The target is YcgR from Caldanaerobius, a flagellar brake protein that binds the messenger c-di-GMP.

Target sequence: MDLTVGERLEISFEGNTYISQVQDVYDDGRYIISVPISRGYTVFIPLGERLKVRFFRPNGIYEFEAVLDSREKKENVEGLAIRKSGSIIRIQRRAYYRFQTVMDIKYKKNDDEDYRYGIIKDISGGGMRVVVDTALEPDDIIDILLPLGKDELNLKGKVIRSNKLDNGIELGICFINIDKWDREKIIKFIFENQRKRITKG

The binder is an antibody Fv, numbered sequentially along each chain, and starts as: VH: EVKLLESGPGLVQPSQTLSLTCTVSGFSLSIYRASWVRQPPGKGLEWIAAILASGNKIYNSALKSRLSINRDTSKSQVFLKMNSLQTEDTAIYFCTRSKIGRFLDYWGPGTMVTVSS VL: DIQMTQSPPSLSASLGDKVTITCQASQDIYYEVAWYQQKPGKAPRQLIRYASKLELGTPSRFSGSGSGRDFSFSISNVASEDIASYYCLQSNGKATFGAGTKLEIK

Co-folded model of the target and the binder:
Amino acid sequence: MDLTVGERLEISFEGNTYISQVQDVYDDGRYIISVPISRGYTVFIPLGERLKVRFFRPNGIYEFEAVLDSREKKENVEGLAIRKSGSIIRIQRRAYYRFQTVMDIKYKKNDDEDYRYGIIKDISGGGMRVVVDTALEPDDIIDILLPLGKDELNLKGKVIRSNKLDNGIELGICFINIDKWDREKIIKFIFENQRKRITKG
Amino acid sequence: EVKLLESGPGLVQPSQTLSLTCTVSGFSLSIYRASWVRQPPGKGLEWIAAILASGNKIYNSALKSRLSINRDTSKSQVFLKMNSLQTEDTAIYFCTRSKIGRFLDYWGPGTMVTVSS
Amino acid sequence: DIQMTQSPPSLSASLGDKVTITCQASQDIYYEVAWYQQKPGKAPRQLIRYASKLELGTPSRFSGSGSGRDFSFSISNVASEDIASYYCLQSNGKATFGAGTKLEIK
Repeated sequence: MDLTVGERLEISFEGNTYISQVQDVYDDGRYIISVPISRGYTVFIPLGERLKVRFFRPNGIYEFEAVLDSREKKENVEGLAIRKSGSIIRIQRRAYYRFQTVMDIKYKKNDDEDYRYGIIKDISGGGMRVVVDTALEPDDIIDILLPLGKDELNLKGKVIRSNKLDNGIELGICFINIDKWDREKIIKFIFENQRKRITKG
Repeated sequence: EVKLLESGPGLVQPSQTLSLTCTVSGFSLSIYRASWVRQPPGKGLEWIAAILASGNKIYNSALKSRLSINRDTSKSQVFLKMNSLQTEDTAIYFCTRSKIGRFLDYWGPGTMVTVSS
Repeated sequence: DIQMTQSPPSLSASLGDKVTITCQASQDIYYEVAWYQQKPGKAPRQLIRYASKLELGTPSRFSGSGSGRDFSFSISNVASEDIASYYCLQSNGKATFGAGTKLEIK
């Protein structure tokens, strides 16, 4: 199981967790990762320091130990060369990474004739956060038309929470009875779009 | 097929109340938002009010005390009322629809309102 | 309220040029910006939503990019029909337009 350029990472160091990204993969098996930033400042990690590296796959969250080998500068871009020092383990089997986005959807209650529109604020393999104009109550069941590139999925969702905003209503929605193949399509879409956004620039 | 058409008085005097009507077709006001946007001659666009599909209303903060937006979904009409008109309120007033609840995707041709003694 | 600072206020371009217009939001609005074209004497027309997604019927020579607070709109291969004023819009909350950019063709 190998990391690829553009993958989002979580780096744990001295009890804190930081966001990073794979910048390059060397032929000797080392990874070059972006220097983490916290509260507007770069995070200093000593050479030789042990790190926990987390990465995300459709079927879970994975973790390995690494050692900071060197600081690299390539074409004026700073990076950290890390070397894996332990085995990859799966630390979570059913957690779904939530991907921040803006996407249009259509939805309706089961007995309604007309679809209404909403805007997705984040999405995962397990659910989504959506802003709508018309309130729904917790436990309401809705039919969802979810556009994923060229595909459109027909899903069912349950409203978990409903919060009034200044300019709409925010819904937390959990997918129910979702087909394995539909869930995998959502997770694949998230993975592909996460990489595009990290490497944009 | 989606159409919006504004109608209003054309010429009004300062201190009077403006009443505008937008008649829509090709979509339902119970599903889409409607907004009013104005443009003074030679100047930029200014959003002034919206009515959500739920009937909830939002207003430009600087104008809120003088504005009222309403609708009649059965007649496919949206209304704007603006009190205490001043010459600075002279503008083309556009009615517009929000696609997917947010951005203004269809516009009427606008109606000119001149505030002058 | 969120302010949208648009620049430049005007542009002069030759046919075939590439032009770029920018908007800066006063706070993080993620990708929630749209771009509009207003030809003289006409109502505005939406060209782009969500920073970069072209509306149906928008020529591919129009593009948008950006996120957070900084957004760009570009016209490649400028044509005579592109004579217009251009506006950014945010609607994360109450809607706010940029001040506009007038494009002239020479």

The site centers on the target strand bearing Y117, I119 and K121, with V102 and D104 on one side and V131, D133 and N167 on the other. All structures and outcomes here are computed predictions; none comes from an assay. Each design mutates the best so far, called the incumbent.

## Design 1: heavy S30P+N56Y

Heavy S30 hydrogen-bonds through its backbone to target R116, while heavy N56 has no stable contact. The predicted effect is strongly negative, and no reliable complex emerges. Proline may distort CDR-H1, but the tyrosine could also be responsible.

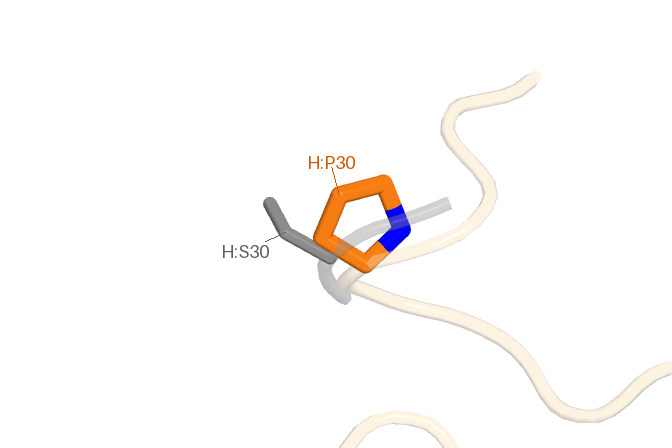
Heavy S30P, with the old side chain gray and the new orange; target residues, blue in close-ups, are too distant to appear. Only one of the repeated predictions is pictured each time, with dashes for its possible hydrogen bonds; the text goes by what most predictions agree on, which may be fewer bonds.

## Design 2: heavy A53R + light E32V

Heavy A53 rests against target D133; light E32 touches target V102 and forms a salt bridge with K121. This design is expected to be a much weaker binder, with no dependable placement. Arginine may crowd D133, though its effect cannot be separated from removing the glutamate.

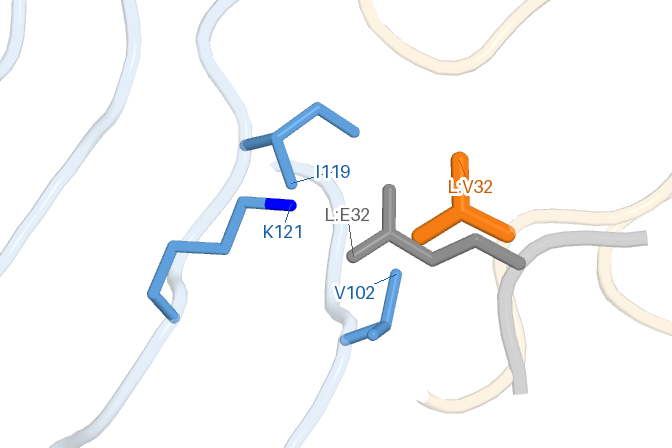
Light E32V beside target V102, I119 and K121.

## Design 3: heavy L52Y

Heavy L52, in CDR-H2, also lies against target D133. Tyrosine here is predicted to diminish binding sharply. The resulting geometry is uncertain, but the larger ring plausibly does not fit the space leucine occupies.

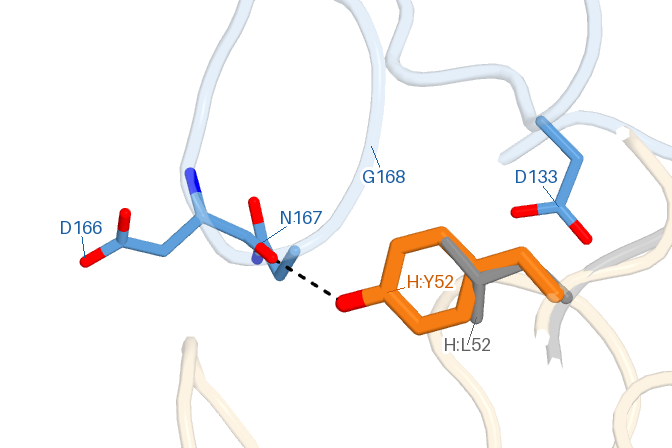
Heavy L52Y with target D133, D166, N167 and G168.

## Design 4: light Y50K

Light Y50, in CDR-L2, covers target V102 and I119 and hydrogen-bonds to D104. Predicted binding falls steeply, leaving no credible complex, and the starting design remains the incumbent. Although lysine could pair with D104, it probably cannot replace a broad ring on this nonpolar surface.

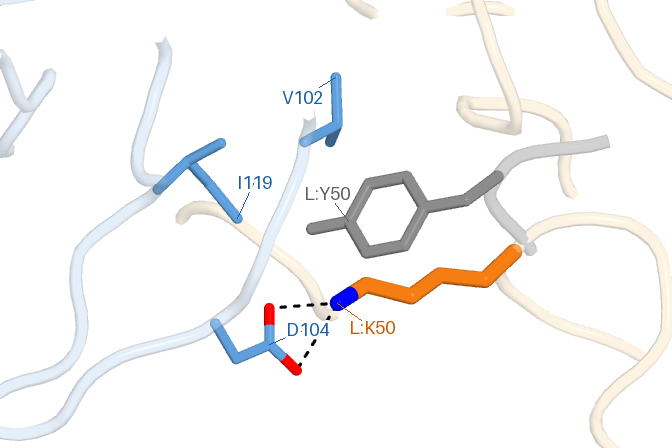
Light Y50K near target V102, D104 and I119.

## Design 5: heavy S54G+G101F+F103P + light N92D

Of the original residues, only heavy S54 steadily engages the target, hydrogen-bonding to the D133 backbone. The combination is predicted to boost binding and becomes the incumbent.

Heavy F101 now reaches from CDR-H3 onto target I119, K121, V131 and N167, and heavy G54 holds D133 backbone to backbone. Heavy P103 and light D92 make no lasting contact, while heavy Y32 loses its hydrogen bond to target Y117. Burial of the new ring is the likeliest benefit, although no mutation is tested alone.

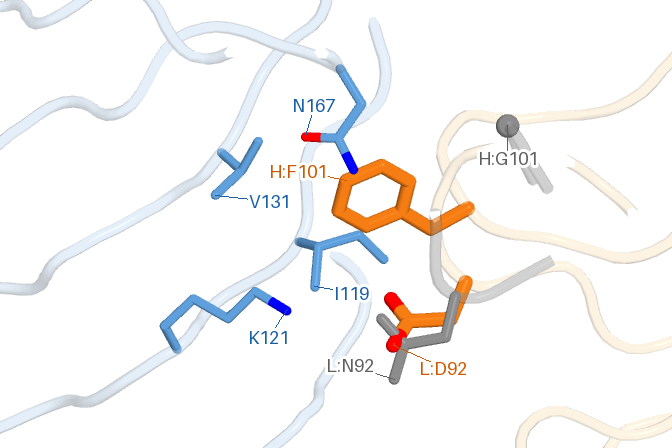
Heavy G101F and light N92D with target I119, K121, V131 and N167, the old binder overlaid on the new pose.

## Design 6: heavy K99W + light K53E

Heavy K99 lies along target Y117, whereas light K53 has no consistent partner. The predicted effect is heavily negative. Without a trustworthy structure, the cause could be tryptophan's bulk, the charge reversal, or both.

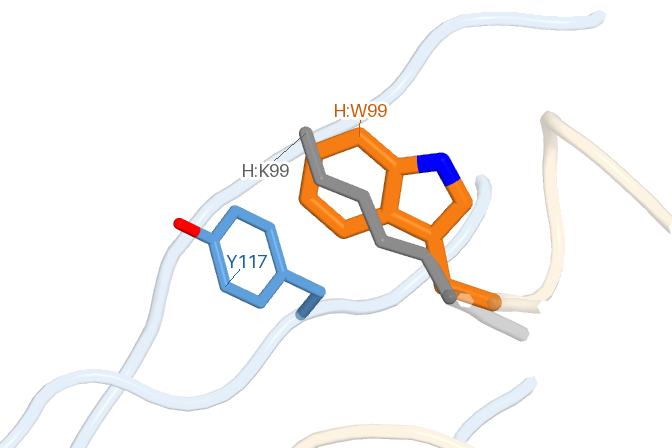
Heavy K99W next to target Y117.

## Design 7: heavy I31L+G54L + light Y31K+Y50K

Heavy I31 contacts target D114 and Y117, and heavy G54 bonds to the D133 backbone. Light Y31 hydrogen-bonds to the target backbone at V102, and light Y50 grazes D104. A far weaker binder is expected, with no settled orientation. Y50K was already unfavorable alone, but the other mutations may contribute.

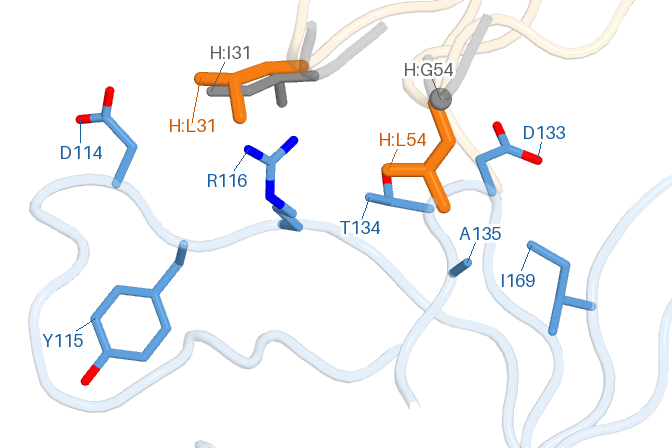
Heavy I31L+G54L, overlaid on the earlier pose, near target D114, Y115, R116, D133 and T134.

## Design 8: light Y31Q+G93S

Light Y31 bonds to the backbone of target V102, and light G93 only brushes N167. These mutations are predicted to diminish binding, so the incumbent stands.

Light Q31 scarcely reaches V102, and light S93 remains marginal at N167. Light Y30 gains contacts, but heavy I100 loses its packing on target Y117. The smaller glutamine may leave a gap that serine does nothing to offset.

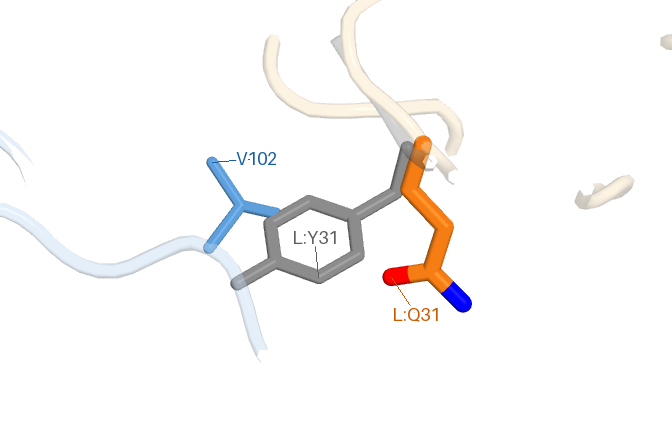
Light Y31Q beside target V102, the old binder overlaid on the new pose.

## Design 9: heavy I100P

Heavy I100, in CDR-H3, spans target Y117 to I119 and V131 to D133. The predicted effect is positive, and proline is carried forward.

Heavy P100 touches only Y117 and D133, and heavy G54 loses its backbone bond. However, heavy F101 now reaches target V132, while heavy R102 settles against D104 and hydrogen-bonds to the G118 backbone. Proline restricts backbone motion, so it may hold the loop in a shape that presents its neighbors better.

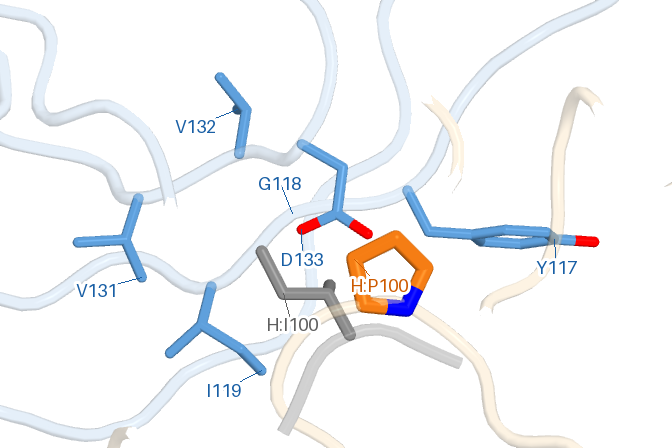
Heavy I100P against target Y117 to I119 and V131 to D133.

## Design 10: heavy N56R

Heavy N56, in CDR-H2, still lacks a steady partner. Predicted binding is essentially unchanged, and the mutation is not kept.

Arginine hydrogen-bonds to the target backbone at L165, D166 and G168, and other polar contacts appear. Meanwhile, heavy I58 loses its packing on N167, as does light Y31 on V102. The gains and losses may cancel.

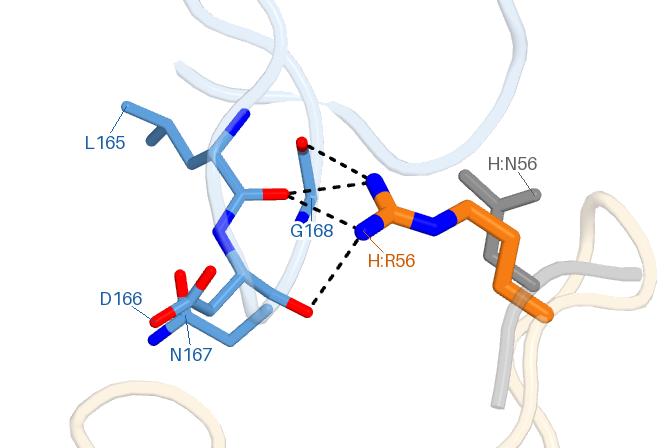
Heavy N56R alongside target L165 to G168.

## Design 11: heavy I58Q

Heavy I58 leans on target N167. With glutamine in its place, the design is expected to be a much weaker binder. Heavy Q58 hydrogen-bonds to N167 instead, and heavy R102 loses its packing on target I119. Nonpolar contact seems preferable here, though these small shifts hardly explain so large a drop.

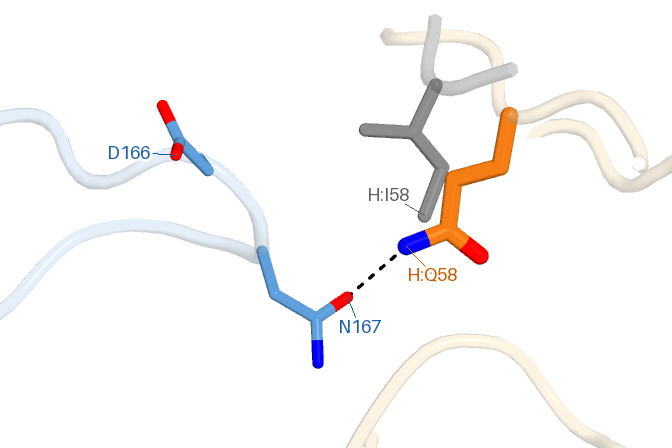
Heavy I58Q with target D166 and N167.

## Design 12: light Y30L+E32L

Both CDR-L1 residues touch target V102. Light Y30 also contacts and hydrogen-bonds to Q100, and light E32 pairs with K121. The double mutation is predicted to boost binding, giving a new incumbent.

Both leucines sit against V102, giving up those polar links. Light D92 gains a backbone hydrogen bond to target N167 and has a salt bridge with K121. Leucine probably suits the nonpolar valine, and D92 may make the glutamate dispensable, but neither mutation can be credited separately.

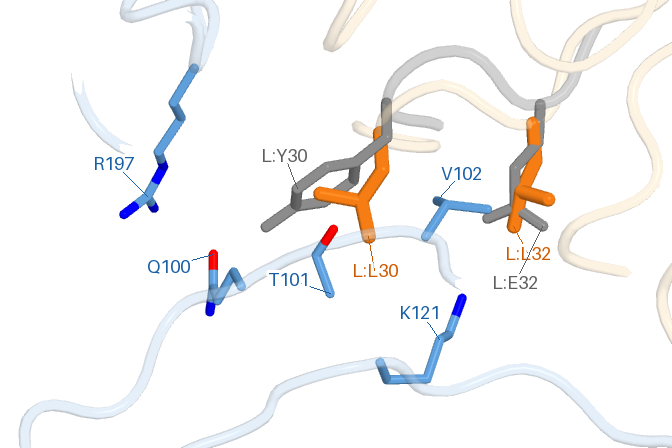
Light Y30L+E32L with target Q100, T101, V102, K121 and R197.

## Design 13: heavy F101L+R102S

Heavy F101 covers target I119, V131, V132, N167 and G168. Heavy R102 forms a salt bridge with D104, lies across Y117 and I119, and bonds to the I105 and G118 backbones. The predicted effect is neutral, so the incumbent stays.

Heavy L101 retains I119 and V131, while heavy S102 makes only glancing contact. New hydrogen bonds from heavy Y32, R33 and G54 may compensate for the losses.

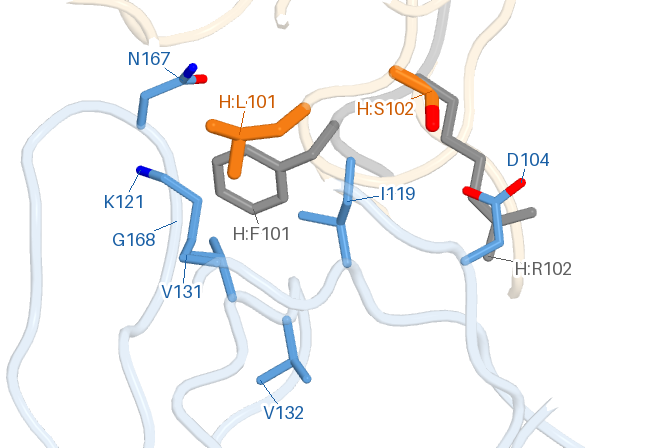
Heavy F101L+R102S among target residues including D104, I119, V131 and N167.

## Design 14: heavy F101K + light G93Y

Heavy F101 occupies the patch around target I119 and V131, while light G93 skims N167. Binding is predicted to diminish greatly; no convincing complex forms, and both mutations are dropped. Burying lysine's charge could be costly, as could fitting tyrosine into glycine's place.

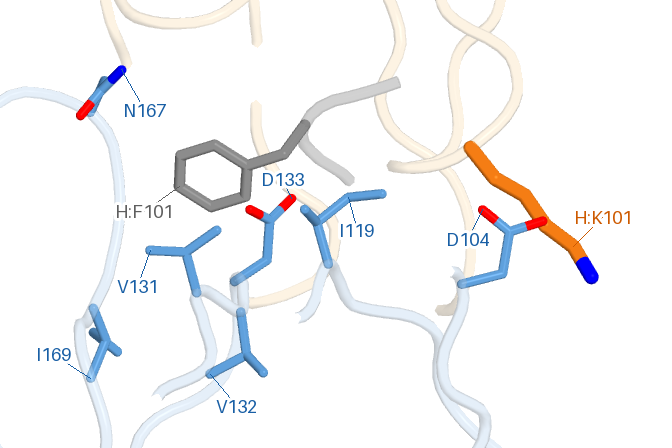
Heavy F101K, overlaid on the earlier pose, near target I119, V131, V132 and N167.

## What the target favors

Design 12 is the best overall and is expected to be a far stronger binder than the start. It carries heavy S54G+I100P+G101F+F103P and light Y30L+E32L+N92D.

Final sequence: VH: EVKLLESGPGLVQPSQTLSLTCTVSGFSLSIYRASWVRQPPGKGLEWIAAILAGGNKIYNSALKSRLSINRDTSKSQVFLKMNSLQTEDTAIYFCTRSKPFRPLDYWGPGTMVTVSS VL: DIQMTQSPPSLSASLGDKVTITCQASQDILYLVAWYQQKPGKAPRQLIRYASKLELGTPSRFSGSGSGRDFSFSISNVASEDIASYYCLQSDGKATFGAGTKLEIK

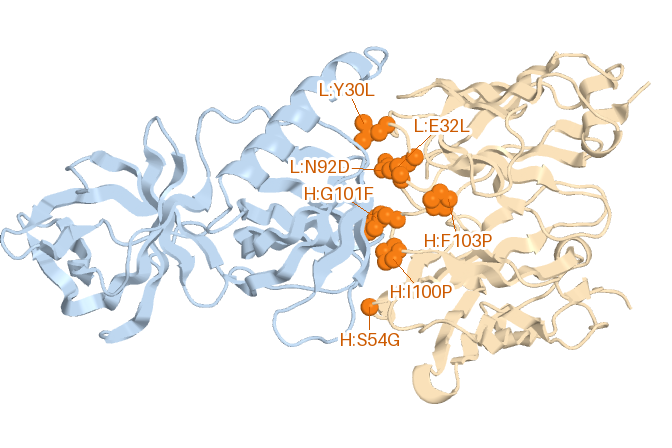
The final complex, with the target pale blue, the binder pale orange and the mutated side chains as orange spheres.

In CDR-H3, the predictions favor proline at heavy 100 and a hydrophobic residue at heavy 101 over target I119 and V131. Heavy R102 pairs with target D104 but appears replaceable, at least alongside F101L. Around target V102, they favor leucines at light 30 and 32 and tyrosines at light 31 and 50, with light D92 meeting the charge of K121. The best design also retains heavy I31, Y32 and K99 on target Y117, heavy R33, L52 and A53 on D133, and nonpolar heavy I58 on N167.

The clearest mutations to avoid are heavy L52Y, heavy I58Q and light Y50K, each unfavorable alone. Added bulk at heavy 53, 54 or 99 or light 93, and charge at heavy 101, are suspect but tested only in combinations. Overall, the predictions appear to favor well-fitted nonpolar packing over additional hydrogen bonds.